# Shaping a nanobody against a Rhodococcus sigma factor

## The starting interface

The target is a probable sigma factor from Rhodococcus, in a sequence that includes region 2. The binder is a nanobody, numbered sequentially rather than by an antibody scheme.

Target: MNDDEVLAHRFEENRTHLSAVAYRMLGSISEAEDAVQEGWLRLSRAETSDVENLPGWLTTVVARVSCSTR

Starting design: QVKLEESGGGLVQAGRSLRLSCAASEHSVSSYALGWFRQAPGKERESVAVITSLGRFTSYADSVKGRFTISRDNAKKTLYLQMNSLKPEDTAVYYCAAFDFYNPSAASWGQGTQVTVSS

Predicted starting complex, target first:
């Protein structure tokens, strides 16, 4: 499994949770999807292979993205 | 699968600008993250710019930051890349890509449009 496949699998495992976090903050499905997509982009750019708590890291990123949007 | 068609490529002098367009066949594209990728001869395809479904977040390769701008118009199902201050290093085939939110590892790709920047 290459690095991109591993990252996609890890993201997919967290997708439902991340969407729920974003939706609670934003109140809009389309805005939540947009914020979760930013989380995915940040994951794809980051050196996250050493992160022990990837679900927590992703949750933090999505929450920050959702909080900073208007 | 969303069908994507790039346009706007061509031959241009260094220092000039070019605007690429990518037309999508289906309105469902409005829920996808979209991106521009490029491949120069003998090189691997590389990410140039990506934009989220509502357009609120963008990401750029370091080599194009400050020169290229990605944008989208969901009503027209169209993705754009404004390329300013072009350099010979930007010469490549440029591809439009769409990433399904529910399966982000699966991308739909256009056929590509050639951009050639002469010195």
């Amino acid at each position: 499994m290459n690095d991109d496949e591993v990252l996609a699998h890890r993201f997919e495992e967290n997708r439902t949770h991340l969407s729920a976090v974003a939706y609670r903050m934003l109140g809009s499905i389309s805005e939540a999807e947009d914020a979760v997509q930013e989380g995915w982009l940040r994951l794809s750019r980051a050196e996250t292979s050493d992160v022990e708590n990837l679900p927590g890291w992703l949750t933090t990123v999505v929450a920050r993205v959702s909080c900073s949007t208007r | 699968q969303v069908k994507l068609e790039e346009s706007g490529g061509g031959l241009v002098q260094a220092g000039r600008s070019l605007r690429l367009s990518c037309a999508a066949s289906e309105h469902s594209v409005s829920s996808y993250a979209l991106g521009w990728f490029r491949q120069a001869p003998g090189k691997e395809r590389e990410s140039v710019a990506v934009i989220t479904s509502l357009g609120r977040f963008t990401s750029y390769a370091d080599s194009v930051k400050g020169r290229f701008t990605i944008s989208r118009d969901n009503a027209k199902k169209t993705l754009y890349l404004q390329m300013n201050s072009l350099k010979p290093e930007d010469t490549a085939v440029y591809y439009c890509a769409a990433f399904d939110f529910y399966n982000p590892s699966a991308a739909s790709w256009g056929q590509g449009t050639q951009v050639t920047v002469s010195s």

All structures and binding effects here come from computation, not experiment.

The nanobody sits against a helical surface. Its CDR2 loop surrounds the target's Asp34, hydrogen bonding through Thr52, Ser53 and Leu54 and forming a salt bridge through Arg56, while Phe57 lies alongside. Binder Ser31, in CDR1, bonds to the target's Gln37. From CDR3, Phe101, Tyr102 and Pro104 reach a patch that includes the target's Phe11, Arg15 and Trp40.

Each design alters the reference, meaning the best design so far, and is compared with it. Substitutions are always in the binder.

## CDR3 and the CDR2 contacts around Asp34

What happens on changing phenylalanine 99 to asparagine?

Prediction: This design is expected to be a stronger binder and becomes the reference. Neither residue keeps steady contact with the target, so the effect is probably indirect, perhaps through the shape of CDR3. Binder Phe101 trades the target's Val36 for Trp40, Tyr102 now hydrogen bonds to Arg15 through its side chain, and Arg56 stops packing against Thr69.

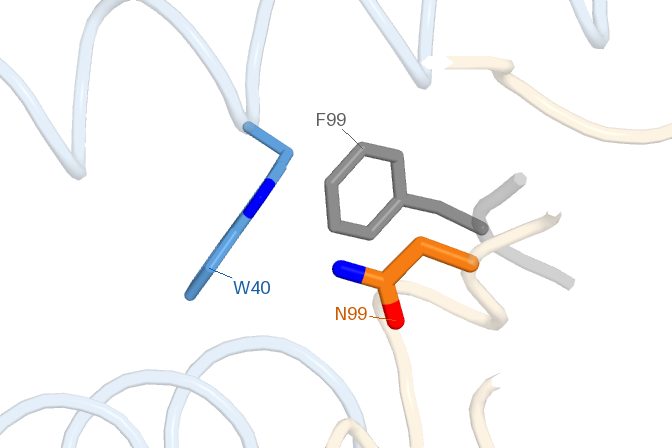
Phenylalanine 99 to asparagine, shown with target Trp40; in close-ups the old side chain is gray, the new one orange and target residues blue. Here and below, any dashes link polar atoms that lie close in one sampled model; the text counts only contacts that most of the models share.

How does arginine 56 to isoleucine fare with tyrosine 102 to methionine?

Prediction: A weaker binder is expected. Ile56 still lies against the target's Glu31 and Asp34 but cannot form arginine's salt bridge to Asp34. Met102 keeps contact with target Arg15, losing the hydrogen bond to it and the packing on Phe11 and Glu12. Either loss could be responsible.

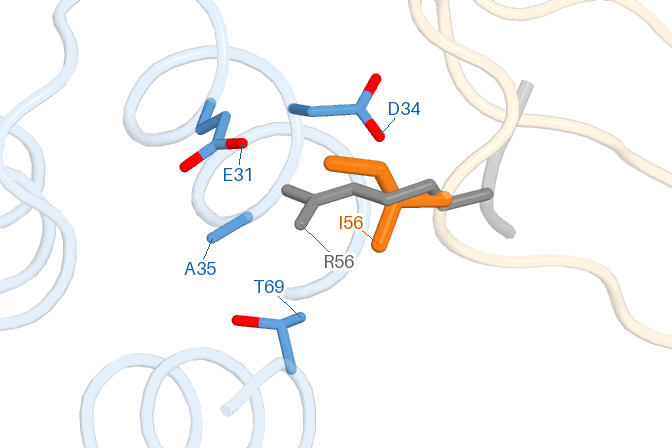
Arginine 56 to isoleucine, with target Glu31, Asp34, Ala35 and Thr69.

What about serine 53 to histidine with proline 104 to asparagine?

Prediction: The pair is expected to make a far weaker binder, with no reliable placement on the target. Ser53 normally bonds to the target's Asp34 and Gln37, and Pro104 rests on Ala8. Histidine may crowd the serine's site, though losing proline's rigidity could also matter.

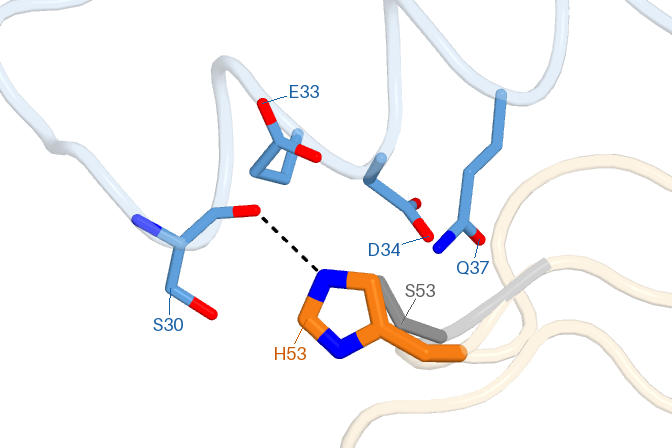
Serine 53 to histidine, with target Ser30, Glu33, Asp34 and Gln37.

What does tyrosine 102 to phenylalanine do alone?

Prediction: This design is expected to bind about as well as the reference, which stays. Without the hydroxyl, the hydrogen bond to target Arg15 disappears, and the ring only grazes Ala8, Arg15 and Trp40. Binder Asp100 gains a salt bridge to Arg15, which may compensate.

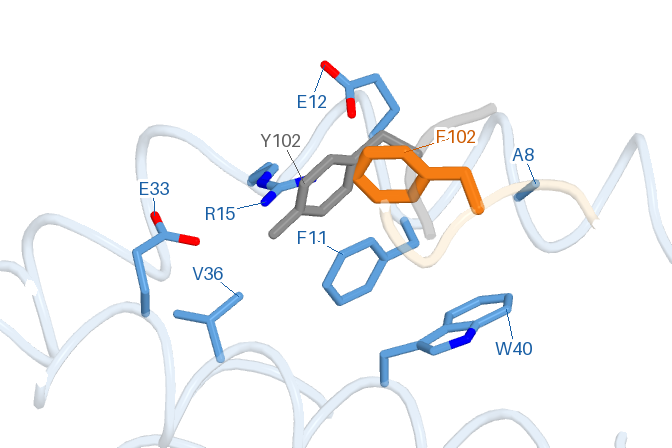
Tyrosine 102 to phenylalanine, with target residues including Phe11, Arg15 and Trp40.

What follows from serine 53 to aspartate?

Prediction: A much weaker binder is expected, again without a dependable pose. Aspartate brings negative charge to where serine bonds with the target's Asp34 and Gln37. Taken with the histidine design, this suggests a site suited to a small, neutral side chain.

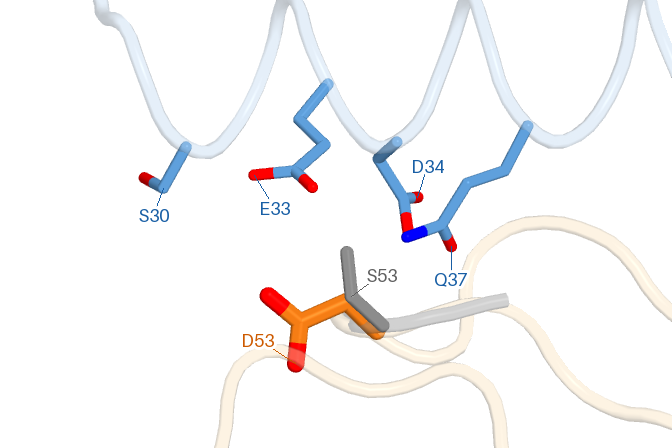
Serine 53 to aspartate, with target Ser30, Glu33, Asp34 and Gln37.

## The loops along the Gln37 helix

How does serine 31 to threonine combine with proline 104 to isoleucine?

Prediction: Expected binding is essentially unchanged, and the reference stays. Thr31 keeps the hydrogen bond to target Gln37, which uses the binder's backbone and so need not depend on the side chain. Ile104 merely brushes the target's Asp4, where proline rested on Ala8, and binder Tyr102 stops packing on Arg15.

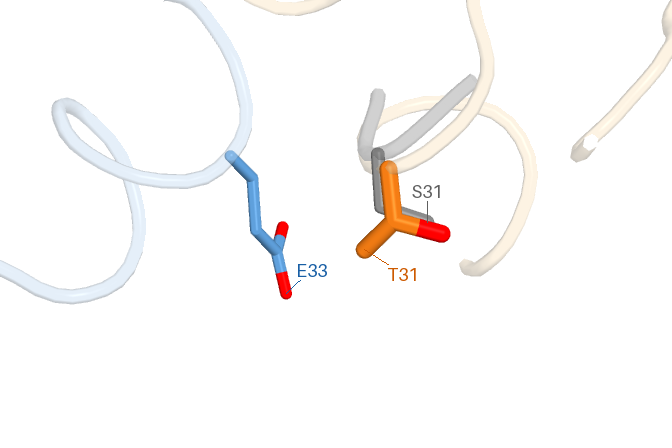
Serine 31 to threonine, with target Glu33.

What comes of leucine 54 to valine with tyrosine 102 to threonine?

Prediction: This design is expected to be a weaker binder. Val54 keeps the backbone bond to target Asp34 but no longer reaches Glu31, and neighbouring Arg56 loses packing on both. Thr102 only skims the target's Glu12 and Arg15, giving up tyrosine's hydrogen bond and Phe11 contact. Both side chains shrink, and either may leave surface uncovered.

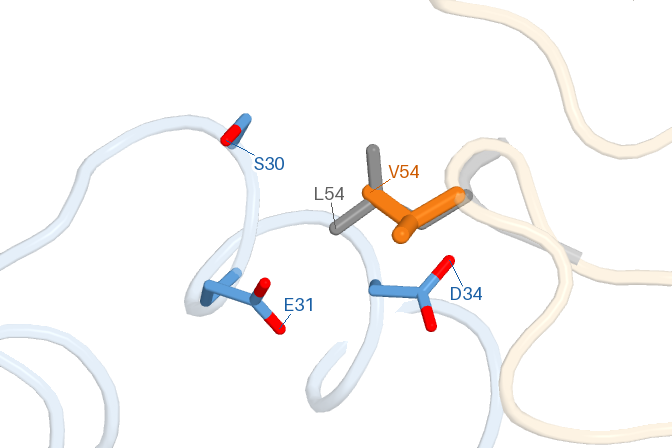
Leucine 54 to valine, with target Ser30, Glu31 and Asp34.

What if alanine 33 goes to tyrosine and threonine 52 to leucine?

Prediction: The result is expected to be a far weaker binder, and it finds no convincing position on the target. Ala33 lightly touches target Gln37, while Thr52 bonds to Asp34 and packs against Gln37 and Glu38. Leucine cannot make that bond and tyrosine may be too bulky, but the two effects cannot be separated.

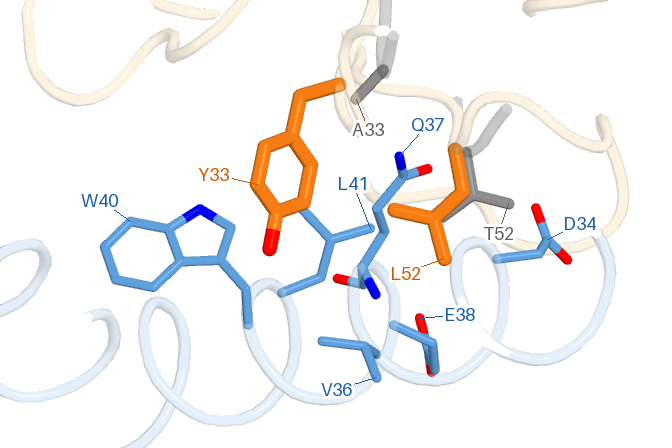
Threonine 52 to leucine and alanine 33 to tyrosine, laid onto the earlier design's pose, with target residues including Asp34, Gln37 and Glu38.

How does phenylalanine 57 to glutamate fare with tyrosine 102 to isoleucine?

Prediction: A far weaker binder is expected. Phe57 covers the target's Asp34, Glu38, Val65 and Thr69, whereas Glu57 leaves the Val65 and Thr69 surface and puts its charge near Glu38, where repulsion is likely. Ile102 packs on target Ala8, Phe11 and Trp40 but loses Arg15, so it may share the cost.

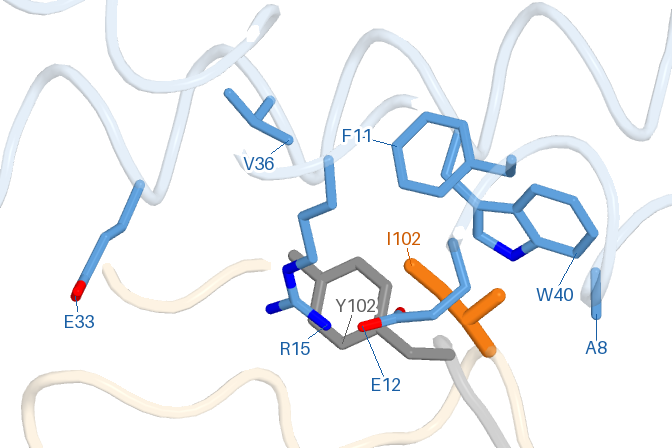
Tyrosine 102 to isoleucine, with target residues including Ala8, Phe11, Arg15 and Trp40.

## CDR3 and the Phe11 and Trp40 patch

What about phenylalanine 101 to lysine together with tyrosine 102 to phenylalanine?

Prediction: This pair is expected to give a stronger binder and becomes the reference. Phe101 had packed on the target's Gln37, Trp40 and Leu41; Lys101 instead lies loosely by Ala8, Glu12 and Arg15. Phe102 takes over Gln37 and Trp40 while keeping Phe11. New hydrogen bonds join binder Asp100's backbone to Arg15 and Ser105 to Glu5. Since Phe102 alone made little difference, the gain probably needs Lys101, perhaps because it lets the loop resettle.

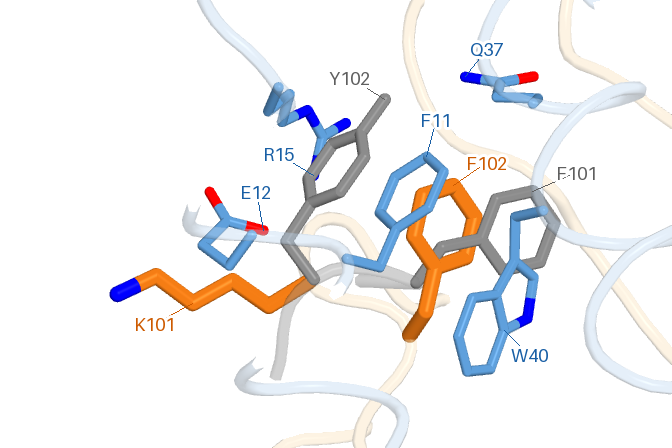
Tyrosine 102 to phenylalanine and phenylalanine 101 to lysine, the old binder laid onto the new pose, with target Phe11, Glu12, Arg15, Gln37 and Trp40.

What is the effect of phenylalanine 102 to glutamate?

Prediction: The design is expected to be a weaker binder. The ring's contacts with target Phe11, Gln37 and Trp40 give way to a glancing touch on Glu12, and the bonds from binder Asp100 and Ser105 vanish. A charged carboxylate seems a poor replacement for a ring on this aromatic patch.

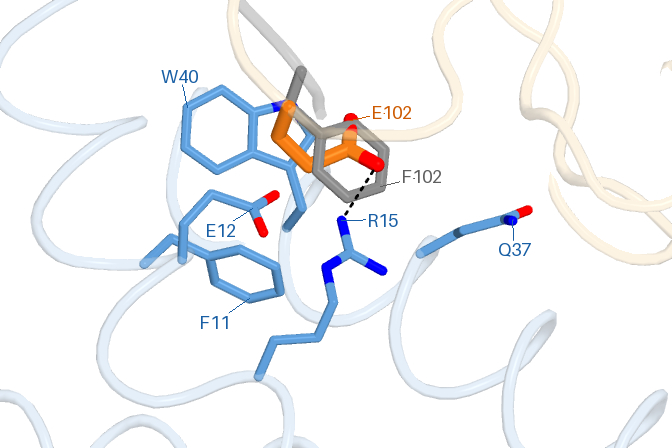
Phenylalanine 102 to glutamate, with target Phe11, Glu12, Arg15, Gln37 and Trp40.

## CDR1, CDR2 and their neighbours

How does leucine 54 to lysine fare with serine 59 to glutamate?

Prediction: A much weaker binder is expected. Lys54 keeps the target's Ser30 and Asp34 but loses Glu31. Ser59's hydrogen bond to target Arg45 becomes salt bridges from Glu59 to Arg42 and Arg45, though the new charge also sits near Glu38. Binder Asp100 loses its bond to Arg15. Added salt bridges evidently do not guarantee a better prediction.

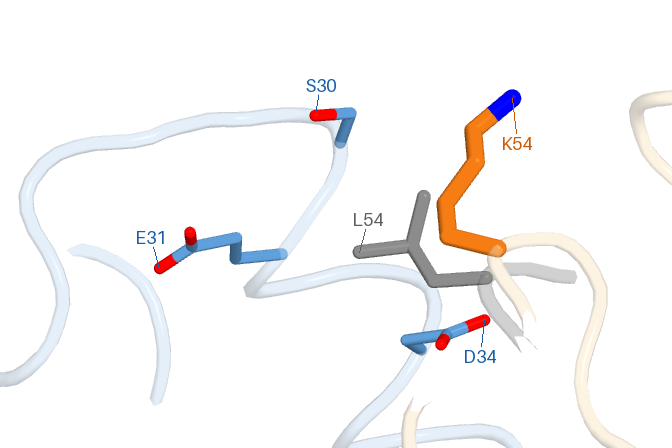
Leucine 54 to lysine, with target Ser30, Glu31 and Asp34.

What does alanine 33 to leucine do?

Prediction: It is expected to produce a stronger binder, which becomes the reference. Alanine packs only on target Gln37, while leucine also reaches Leu41, and binder Phe102 gains contact with Arg15. The larger nonpolar side chain probably fills space against the helix, without the bulk of the tyrosine tried earlier.

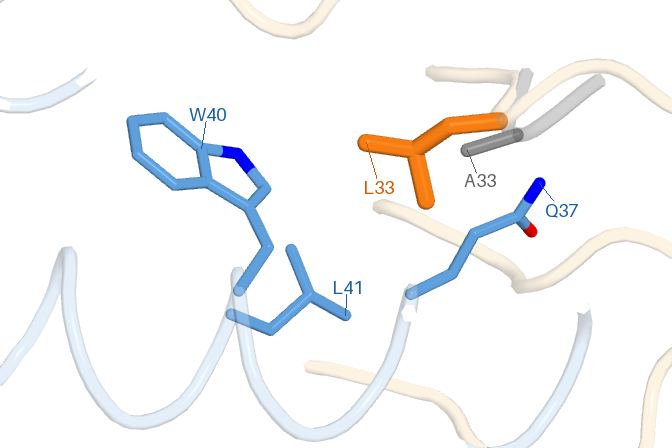
Alanine 33 to leucine, with target Gln37, Trp40 and Leu41.

What if leucine 33 returns to alanine while leucine 54 goes to lysine?

Prediction: This design is expected to be a far weaker binder. Ala33 still touches the target's Gln37 and Leu41 here, but undoes a favorable substitution. Lys54 loses Ser30 and Glu31, and binder Arg56 loses its salt bridge to Asp34. Both Lys54 designs fare badly, hinting that leucine's packing matters more than a positive charge near these acids.

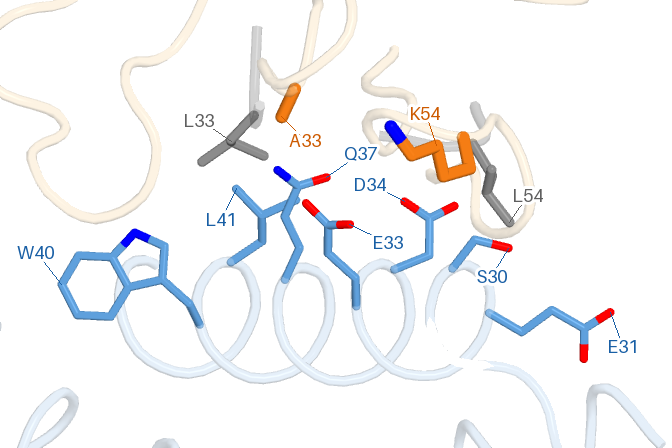
Leucine 54 to lysine and leucine 33 to alanine, with target residues including Ser30, Glu31, Asp34, Gln37 and Leu41.

What comes of tyrosine 32 to lysine with phenylalanine 102 to tyrosine?

Prediction: A stronger binder is expected, and this becomes the reference. Position 32 scarcely meets target Gln37 with either residue. Tyr102 keeps the ring's packing on the target's Phe11, Arg15, Gln37 and Trp40 and adds a hydrogen bond to Arg15. That bond may help, but the two rings tied earlier, and Lys32 could contribute in ways the contacts do not show.

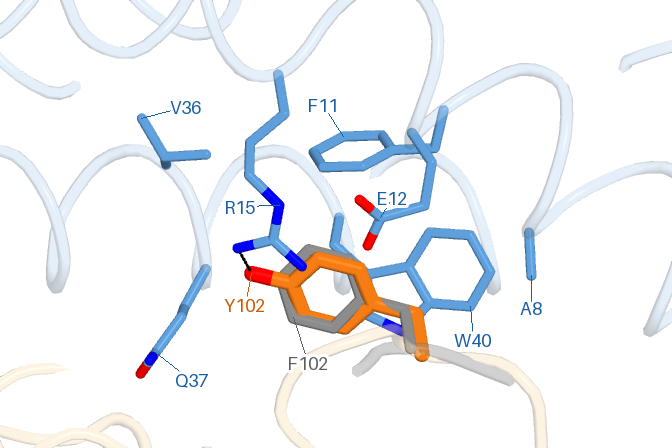
Phenylalanine 102 to tyrosine, with target residues including Phe11, Arg15, Gln37 and Trp40.

How does arginine 56 to lysine fare with phenylalanine 57 to asparagine?

Prediction: The pair is expected to make a weaker binder. Lys56 forms its salt bridge with target Glu31 instead of Asp34 and loses Thr69. Asn57 hydrogen bonds to Asp34 but gives up the ring's contact with Val65 and Thr69. The new polar contacts apparently do not repay the lost packing, though neither substitution is tested alone.

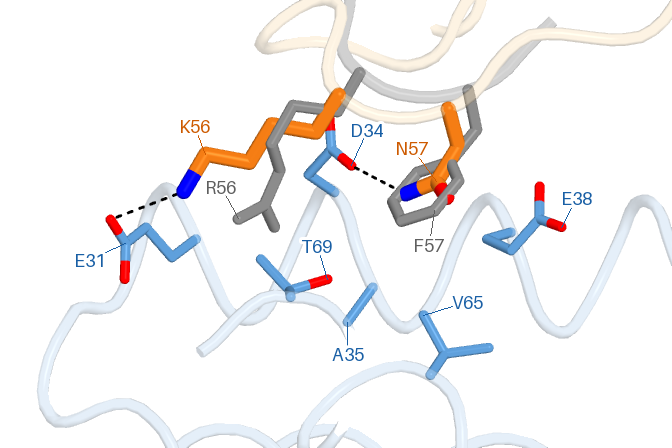
Arginine 56 to lysine and phenylalanine 57 to asparagine, with target residues including Glu31, Asp34, Val65 and Thr69.

## What the target wants

The best design carries Lys32, Leu33, Asn99 and Lys101, with Tyr102 restored. It is expected to be a far stronger binder than the start, and its interface is modelled with confidence.

Final design: QVKLEESGGGLVQAGRSLRLSCAASEHSVSSKLLGWFRQAPGKERESVAVITSLGRFTSYADSVKGRFTISRDNAKKTLYLQMNSLKPEDTAVYYCAANDKYNPSAASWGQGTQVTVSS

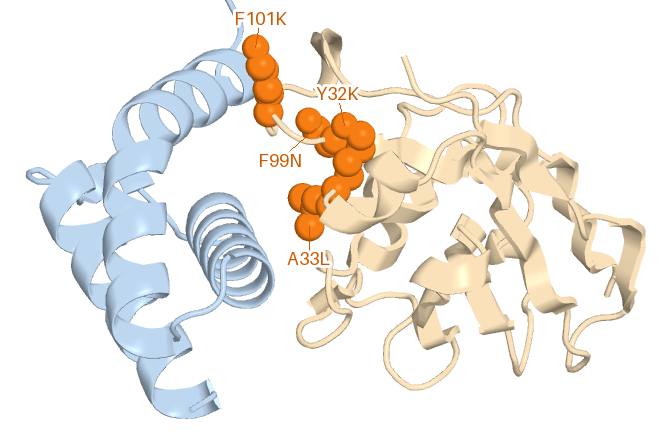
The whole final complex, target pale blue and binder pale orange, with side chains that differ from the start as orange spheres.

The predictions favor keeping the CDR2 arrangement around the target's Asp34: small hydroxyl side chains at binder positions 52 and 53, leucine at 54, arginine at 56 for the salt bridge, and phenylalanine at 57 over Val65 and Thr69. Apart from position 53, this evidence comes from paired substitutions.

They also favor leucine at binder position 33, against the target's Gln37 and Leu41, and an aromatic ring at 102, against Phe11 and Trp40. Asparagine at 99 and lysine at 101 are preferred to phenylalanine, possibly for the loop shape they allow. Positions 31 and 104 appear more forgiving.

The predictions argue against acidic residues at binder positions 53 and 102, and probably near the target's Glu38. They likewise disfavor designs that enlarge 52 or 53, put lysine at 54, or give up the rings at 57 and 102.